# Fitting a minibinder to a bacterial transmembrane protein

The starting design is an 84-residue minibinder that rests two helices against its target, a bacterial transmembrane protein.

Target sequence: MKGFFETFFIFFIYFFYILWQLPQFMVGLFVWIFCKLTGRLTGSDFGTACYWTSRSGLSLTSFFVFVNEMCSDKTFMHERGHVKQSIYLGWLYLPVIGVPSIIWAGLRRLGLFAGRSYYSFYTESWADRLGGVKR

Starting design: MSERRRERLEKRFKREMEKFLKGNVDVKLEVNNDDNVYVLQLVYKNKPYDFYAYNDDDGDDDDGVYKFFEEMMEQMKEKFEELR

Backbone model:
Amino acid sequence: MKGFFETFFIFFIYFFYILWQLPQFMVGLFVWIFCKLTGRLTGSDFGTACYWTSRSGLSLTSFFVFVNEMCSDKTFMHERGHVKQSIYLGWLYLPVIGVPSIIWAGLRRLGLFAGRSYYSFYTESWADRLGGVKR
Amino acid sequence: MSERRRERLEKRFKREMEKFLKGNVDVKLEVNNDDNVYVLQLVYKNKPYDFYAYNDDDGDDDDGVYKFFEEMMEQMKEKFEELR
Repeated sequence: MKGFFETFFIFFIYFFYILWQLPQFMVGLFVWIFCKLTGRLTGSDFGTACYWTSRSGLSLTSFFVFVNEMCSDKTFMHERGHVKQSIYLGWLYLPVIGVPSIIWAGLRRLGLFAGRSYYSFYTESWADRLGGVKR
Repeated sequence: MSERRRERLEKRFKREMEKFLKGNVDVKLEVNNDDNVYVLQLVYKNKPYDFYAYNDDDGDDDDGVYKFFEEMMEQMKEKFEELR
């Protein structure tokens, strides 16, 4: 009886956690499947990180934190900051953080804002603060 | 260096050196006297080998750890090329 209620309670916690973050969870699942099928995954620690061959980081809930296996602790904590943003913002995470961050990265790839640190943009600076990263 | 990162580096060194030597190795990575100099202890055919490299984790990007990894790999490969 006790084991059943504990399992049921844990199920509801994860259900609401995922529901609150459903869009980024679904994107993370698709990214994971794509990377698995194309041989881009090098390992995982459940609930912590999915290690991939890219040197970039991508966070799409605590279930889908993609980082390089050898990433620095600063990089890992930065991505954990993005996980907190996902928890706080829920369905707003992608439009408020995800899309602007991609646009920021794209603008820098085109040569714009070269005099500013990548981490100065609010999506990234907020992730640093939430992750406890000092630059 | 966190335990997560240490374990990941050890696994990566093990995988790459097992490919290079075509045999089993064991790898341990430790800090040498708190100087940011890391000791990699590699055991191959029951013989231990020690390799040393500097790893500065204070940078804003990951280039330091990738350079550390490449330098350590180069040292190990050079050692075993001499022994062939």

The binder's first helix presents a row of arginines to the target's stretch from E69 to D73. Its second helix meets the target's R55, N68, S72 and T75, and both helices lie against the target's M70. A binder loop just before the second helix reaches the target's K74 and R135.

All structures and shifts in binding described here come from computation, not experiment. Each step makes one or more changes to the parent, meaning the best design so far.

## The connecting loop and the first helix

Problem: Step 1 changes D to E at position 60, in the binder's loop. The aspartate forms a salt bridge with target K74 and leans on target R135, to which its backbone also hydrogen-bonds. What does a longer acid do here?

Solution: It comes out behind in the prediction, so the parent stays. No reliable pose emerges, which leaves the reason open, though charge alone is apparently not enough.

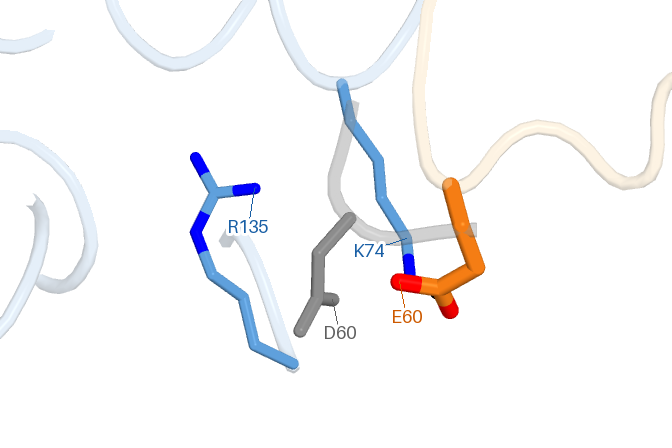
D to E at position 60 beside target K74 and R135, with the old side chain in gray, the new one in orange and target residues in blue. The close-ups each come from a single predicted structure, whose polar contacts are dashed; the discussion ignores those that don't recur across predictions.

Problem: Step 2 changes R to Q at position 4 and R to L at position 8, both in the first helix. R4 pairs with target D73 and touches F76, while R8 pairs with target E69 and lies along Y51. How do neutral replacements fare?

Solution: The result is a poorer predicted binder, and its placement is uncertain. Removing positive charge opposite an acidic surface is a plausible cause, but the changes cannot be judged separately.

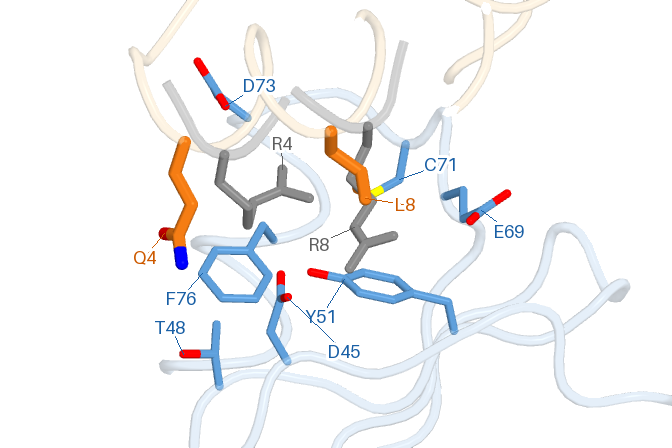
R to Q at position 4 and R to L at position 8, with target residues including Y51, E69, D73 and F76.

Problem: Step 3 changes S to R at position 2 and D to H at position 58, both in loops. S2 hydrogen-bonds to target D73, and the backbone of D58 to target K74. Do larger side chains suit these spots?

Solution: This design scores far below the parent in predicted binding. Without a dependable pose, there are no new contacts to explain why.

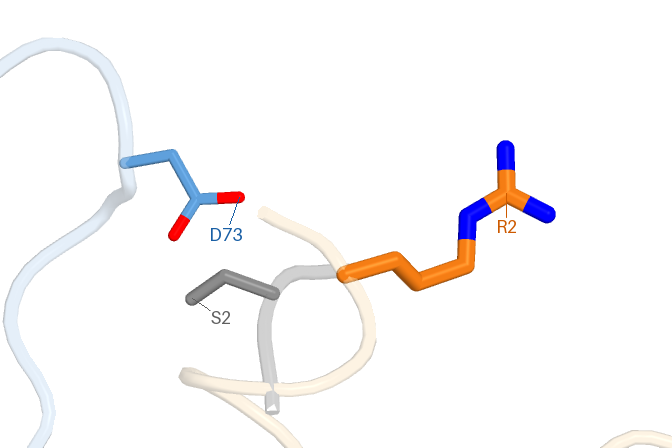
S to R at position 2, with target D73.

Problem: Step 4 changes R to K at position 8. Can lysine stand in for the arginine against target Y51 and E69?

Solution: Lysine comes out behind in the prediction. It still touches both residues, but its salt bridge moves from target E69 to D45. Binder R4 and R5 gain bonds to the target's backbone, while binder S2 and D58 lose backbone bonds. Arginine's broad, flat tip may fit this site better than a compact amine.

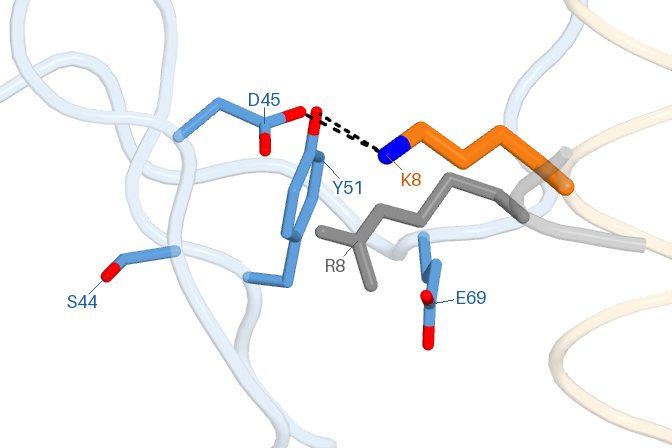
R to K at position 8, among target S44, D45, Y51 and E69.

Problem: Step 5 changes R to E at position 4, where the arginine meets target D73 and F76. What follows from reversing the charge?

Solution: The design is a poorer predicted binder, with no trustworthy pose. The target's nearby acids probably favor a positive residue here, which would also fit the glutamine in step 2.

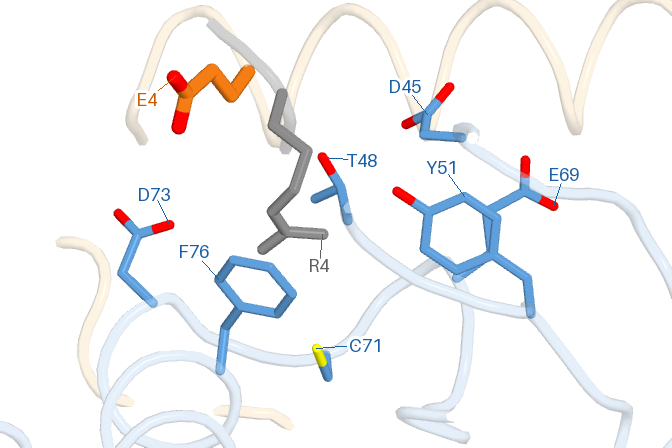
R to E at position 4, with target residues including D45, E69, D73 and F76.

Problem: Step 6 changes R to F at position 8 and R to Y at position 15. Both arginines form salt bridges with target E69, and R8 also touches target Y51. How does the first helix do with aromatic rings instead?

Solution: It falls far behind in the prediction and cannot be placed with confidence. Neither ring can balance the charge on target E69, a likely cost of the pair.

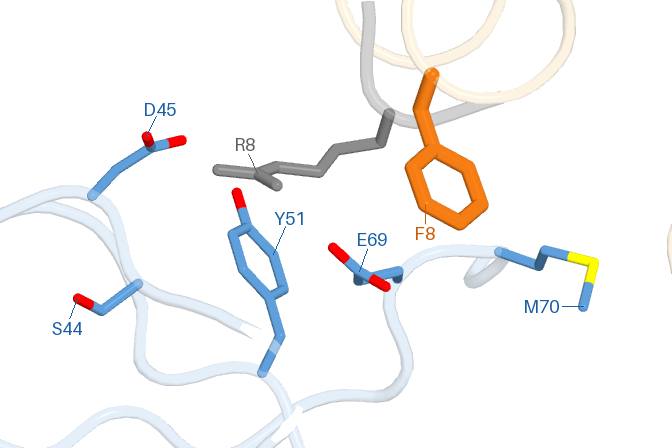
R to F at position 8, near target D45, Y51, E69 and M70.

Problem: Step 7 changes L to V at position 9 and K to R at position 11. In the first helix, L9 rests on target M70, and K11 has no lasting partner. What comes of these conservative swaps?

Solution: The design comes out ahead in the prediction and becomes the parent. V9 still touches target M70, while R11 bridges to target D45 and E69. Binder R5 gains hydrogen bonds to the backbone of target M70 and C71, although binder R4 lets go of target D73 and F76. Arginine's ability to span neighboring acids may contribute, but neither change is tested alone.

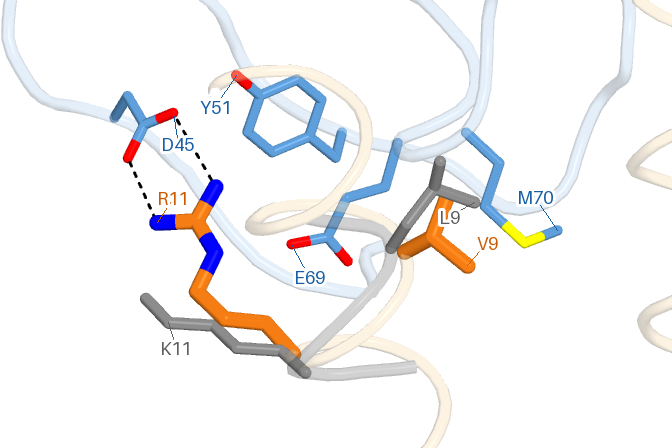
L to V at position 9 and K to R at position 11, with target D45, Y51, E69 and M70.

## The second helix and target R55

Problem: Step 8 changes K to D at position 67, a second-helix site with no consistent target contact. Does its charge matter?

Solution: The aspartate version is a better predicted binder and is carried forward. D67 forms a salt bridge with target R55. The gain probably comes from replacing a like charge near that arginine with an opposite one.

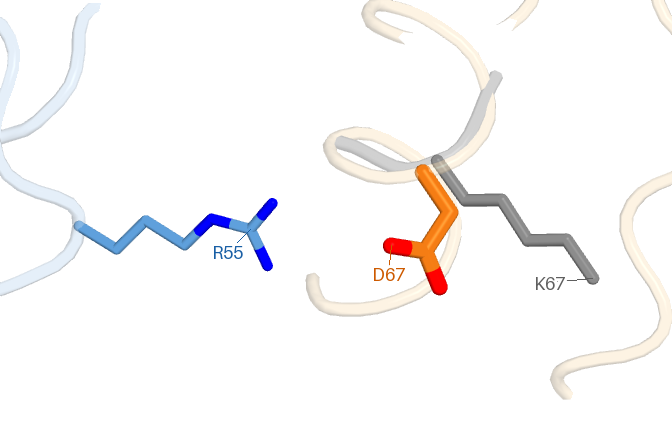
K to D at position 67, with target R55.

Problem: Step 9 changes R to K at position 15 and D to E at position 63. R15 now touches target T42, bonds to its backbone and pairs with target E69. D63, in the second helix, has no regular partner. What happens when shapes change but charges stay?

Solution: Predicted binding scores above the parent's, so both changes are kept. K15 retains the backbone bond and salt bridge, and E63 reaches target R55, while binder D60 loses its bridge to target K74. Glutamate's extra reach is a plausible explanation, though the lysine may also contribute.

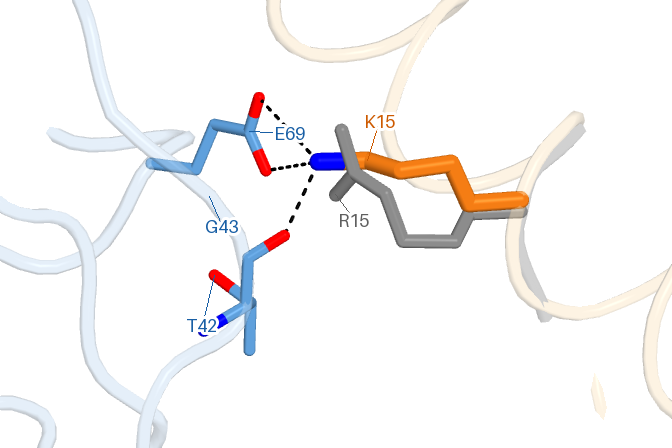
R to K at position 15, beside target T42, G43 and E69.

## Around the target's M70 loop and beyond

Problem: Step 10 changes R to F at position 5 and K to L at position 47. R5 bonds to the backbone of target M70 and C71 and lies against C71 and S72. K47, in a binder strand, makes no sustained contact. How do hydrophobic replacements compare?

Solution: They come out far behind in the prediction and are dropped. F5 preserves the packing but cannot donate hydrogen bonds, L47 remains unengaged, and binder K15 loses its bridge to target E69. The missing polar contacts are the likeliest cause.

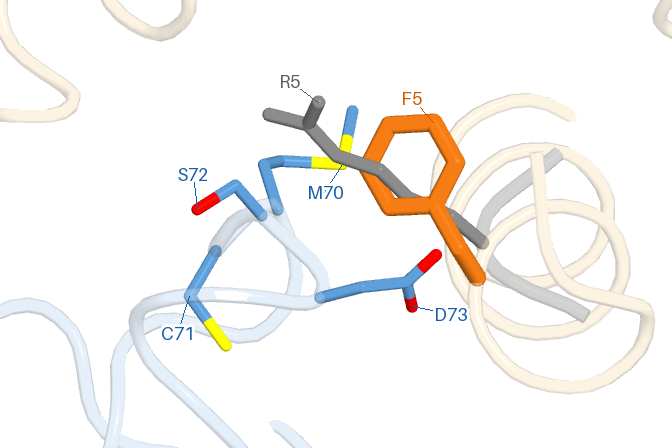
R to F at position 5, along target M70, C71, S72 and D73.

Problem: Step 11 changes R to M at position 5 and E to Y at position 63. The old residues bond to the target's loop backbone and R55, respectively. Can a flexible chain and a ring fill those roles?

Solution: This is a much poorer predicted binder. M5 touches target S72 and D73 without the backbone bonds, Y63 rests on target R55 without a salt bridge, and binder K15 again loses its pairing with target E69. Packing seems a weak substitute for these polar interactions.

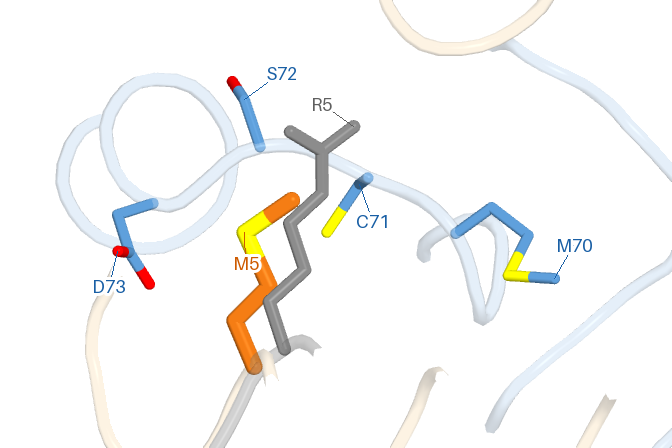
R to M at position 5, with target M70 through D73.

Problem: Step 12 changes R to N at position 8 and F to M at position 69. In this parent, R8 touches target Y51 and E69, bonds to the backbone of E69 and C71, and pairs with D73. Binder F69 sits against target M70. Where does this combination land?

Solution: It scores below the parent in the prediction. M69 keeps the contact with target M70, and N8 hydrogen-bonds to target Y51 and the E69 backbone. However, N8 misses target C71 and D73, and binder R5 loses its backbone bonds. Asparagine may lack the necessary reach and charge, though its effect is not isolated.

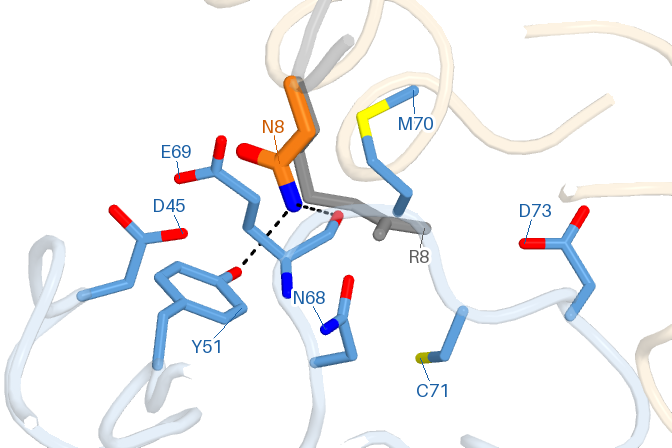
R to N at position 8, with target residues including Y51, E69, C71 and D73.

Problem: Step 13 changes D to N at position 62 and V to A at position 65. On the second helix, D62 hydrogen-bonds to target S72 and T75, while V65 only grazes target M70. What do an amide and a smaller side chain bring?

Solution: The prediction puts this design far behind. N62 and A65 make much the same contacts, yet the binder shifts, breaking salt bridges from its R11 to target E69 and its D67 to target R55. The original pair may help set the binder's angle.

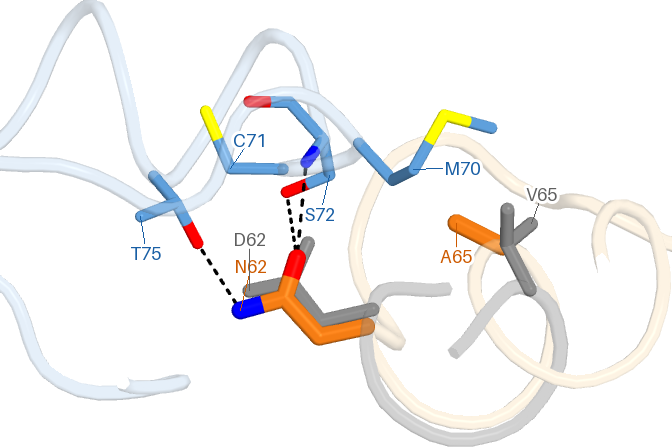
D to N at position 62 and V to A at position 65, with target M70, C71, S72 and T75.

Problem: Step 14 changes V to L at position 9, restoring the starting residue, and D to S at position 60. V9 contacts target M70, and D60 now just brushes target S72. How does the pair perform?

Solution: It scores far below the parent in computed binding. L9 still meets target M70, and S60 skims target S72 and K74. Elsewhere, binder K15 and D67 lose their salt bridges, which may matter, but the local contacts do not explain the drop.

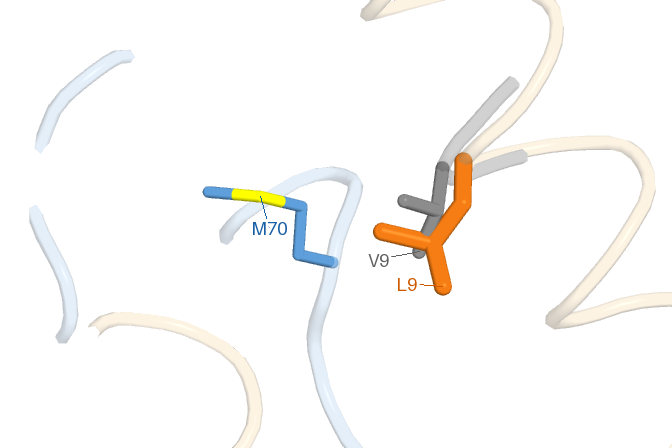
V to L at position 9, with target M70.

Problem: Step 15 changes N to Y at position 55, in a strand, and M to S at position 73, in the second helix. Neither residue stays in touch with the target. Does replacing them make a difference?

Solution: The design is a better predicted binder and takes over as parent. Neither Y55 nor S73 gains a stable target contact, so the contacts offer no explanation. An effect on the binder's own fold is possible.

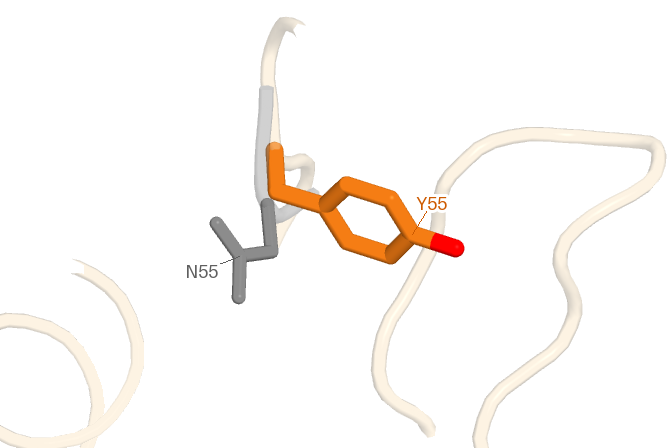
N to Y at position 55, with no target residue close enough to draw.

Problem: Step 16 changes R to V at position 5 and V to F at position 9. R5 bonds to the backbone of target M70 and C71, and V9 touches M70. Does that methionine favor more hydrophobic neighbors?

Solution: These two come out far behind in the prediction. Both touch target M70, but valine cannot make arginine's hydrogen bonds. Binder R8 also loses its bond to target C71, and a new one from binder R4 apparently fails to compensate.

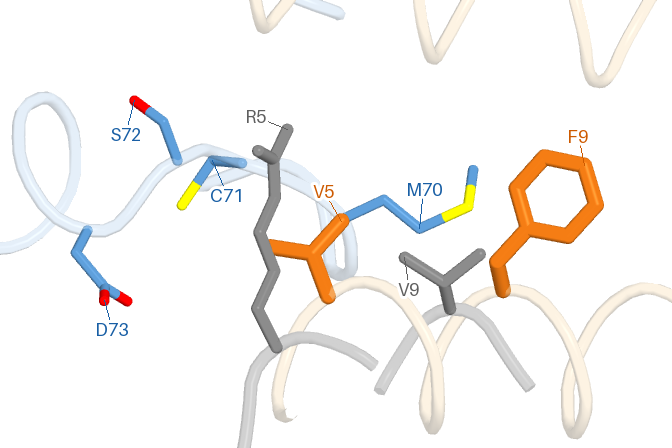
R to V at position 5 and V to F at position 9, with target M70 through D73.

Problem: Step 17 changes R to Y at position 5 alone. Can tyrosine's hydroxyl take over the bonds to the backbone of target M70 and C71?

Solution: Tyrosine gives a far poorer predicted binder, and the parent stands. Y5 keeps the packing and the bond to target M70, but not the bond to C71. Binder K15 also loses its salt bridge. Arginine's charge and ability to bond across both backbone sites probably matter, since every replacement tried here lacks them.

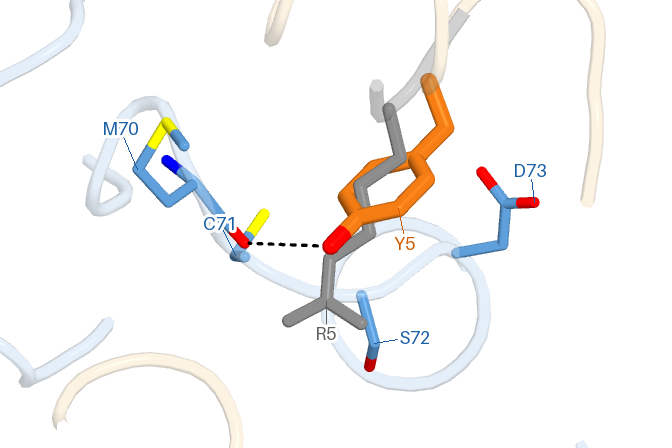
R to Y at position 5, beside target M70, C71, S72 and D73.

## The interface as a whole

The best design is the one from step 15, which also carries the changes from steps 7, 8 and 9. It is a far better predicted binder than the start, with a confidently modelled interface.

Final design: MSERRRERVERRFKKEMEKFLKGNVDVKLEVNNDDNVYVLQLVYKNKPYDFYAYYDDDGDDDEGVYDFFEEMSEQMKEKFEELR

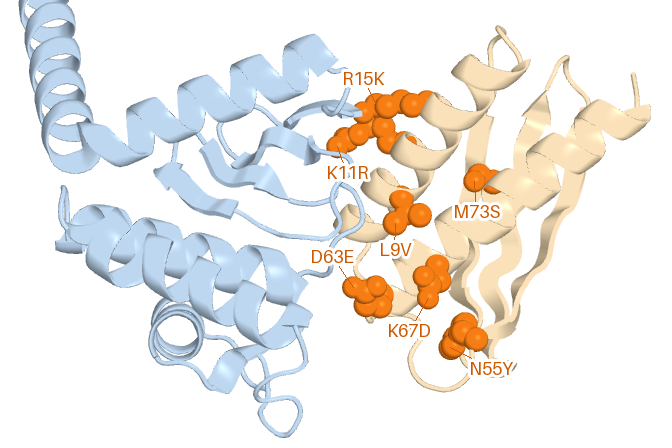
The final complex, with the target in pale blue, the binder in pale orange and side chains that differ from the start as orange spheres.

The predictions favor a positively charged first helix. That means arginine at binder positions 5 and 8 to hydrogen-bond to the target's loop backbone, arginine at 11 for target D45 and E69, and a basic residue at 15 for target T42 and E69. Around target M70, they favor packing from binder V9, R12, Y66 and F69.

On the second helix, they favor acids: binder D62 for hydrogen bonds to target S72 and T75, and binder E63, D67 and E70 around target R55. The changes to avoid, by these predictions, are an acid at position 4, lysine at 8 or 67, and above all hydrophobic or aromatic replacements for the arginines that hold the target's loop.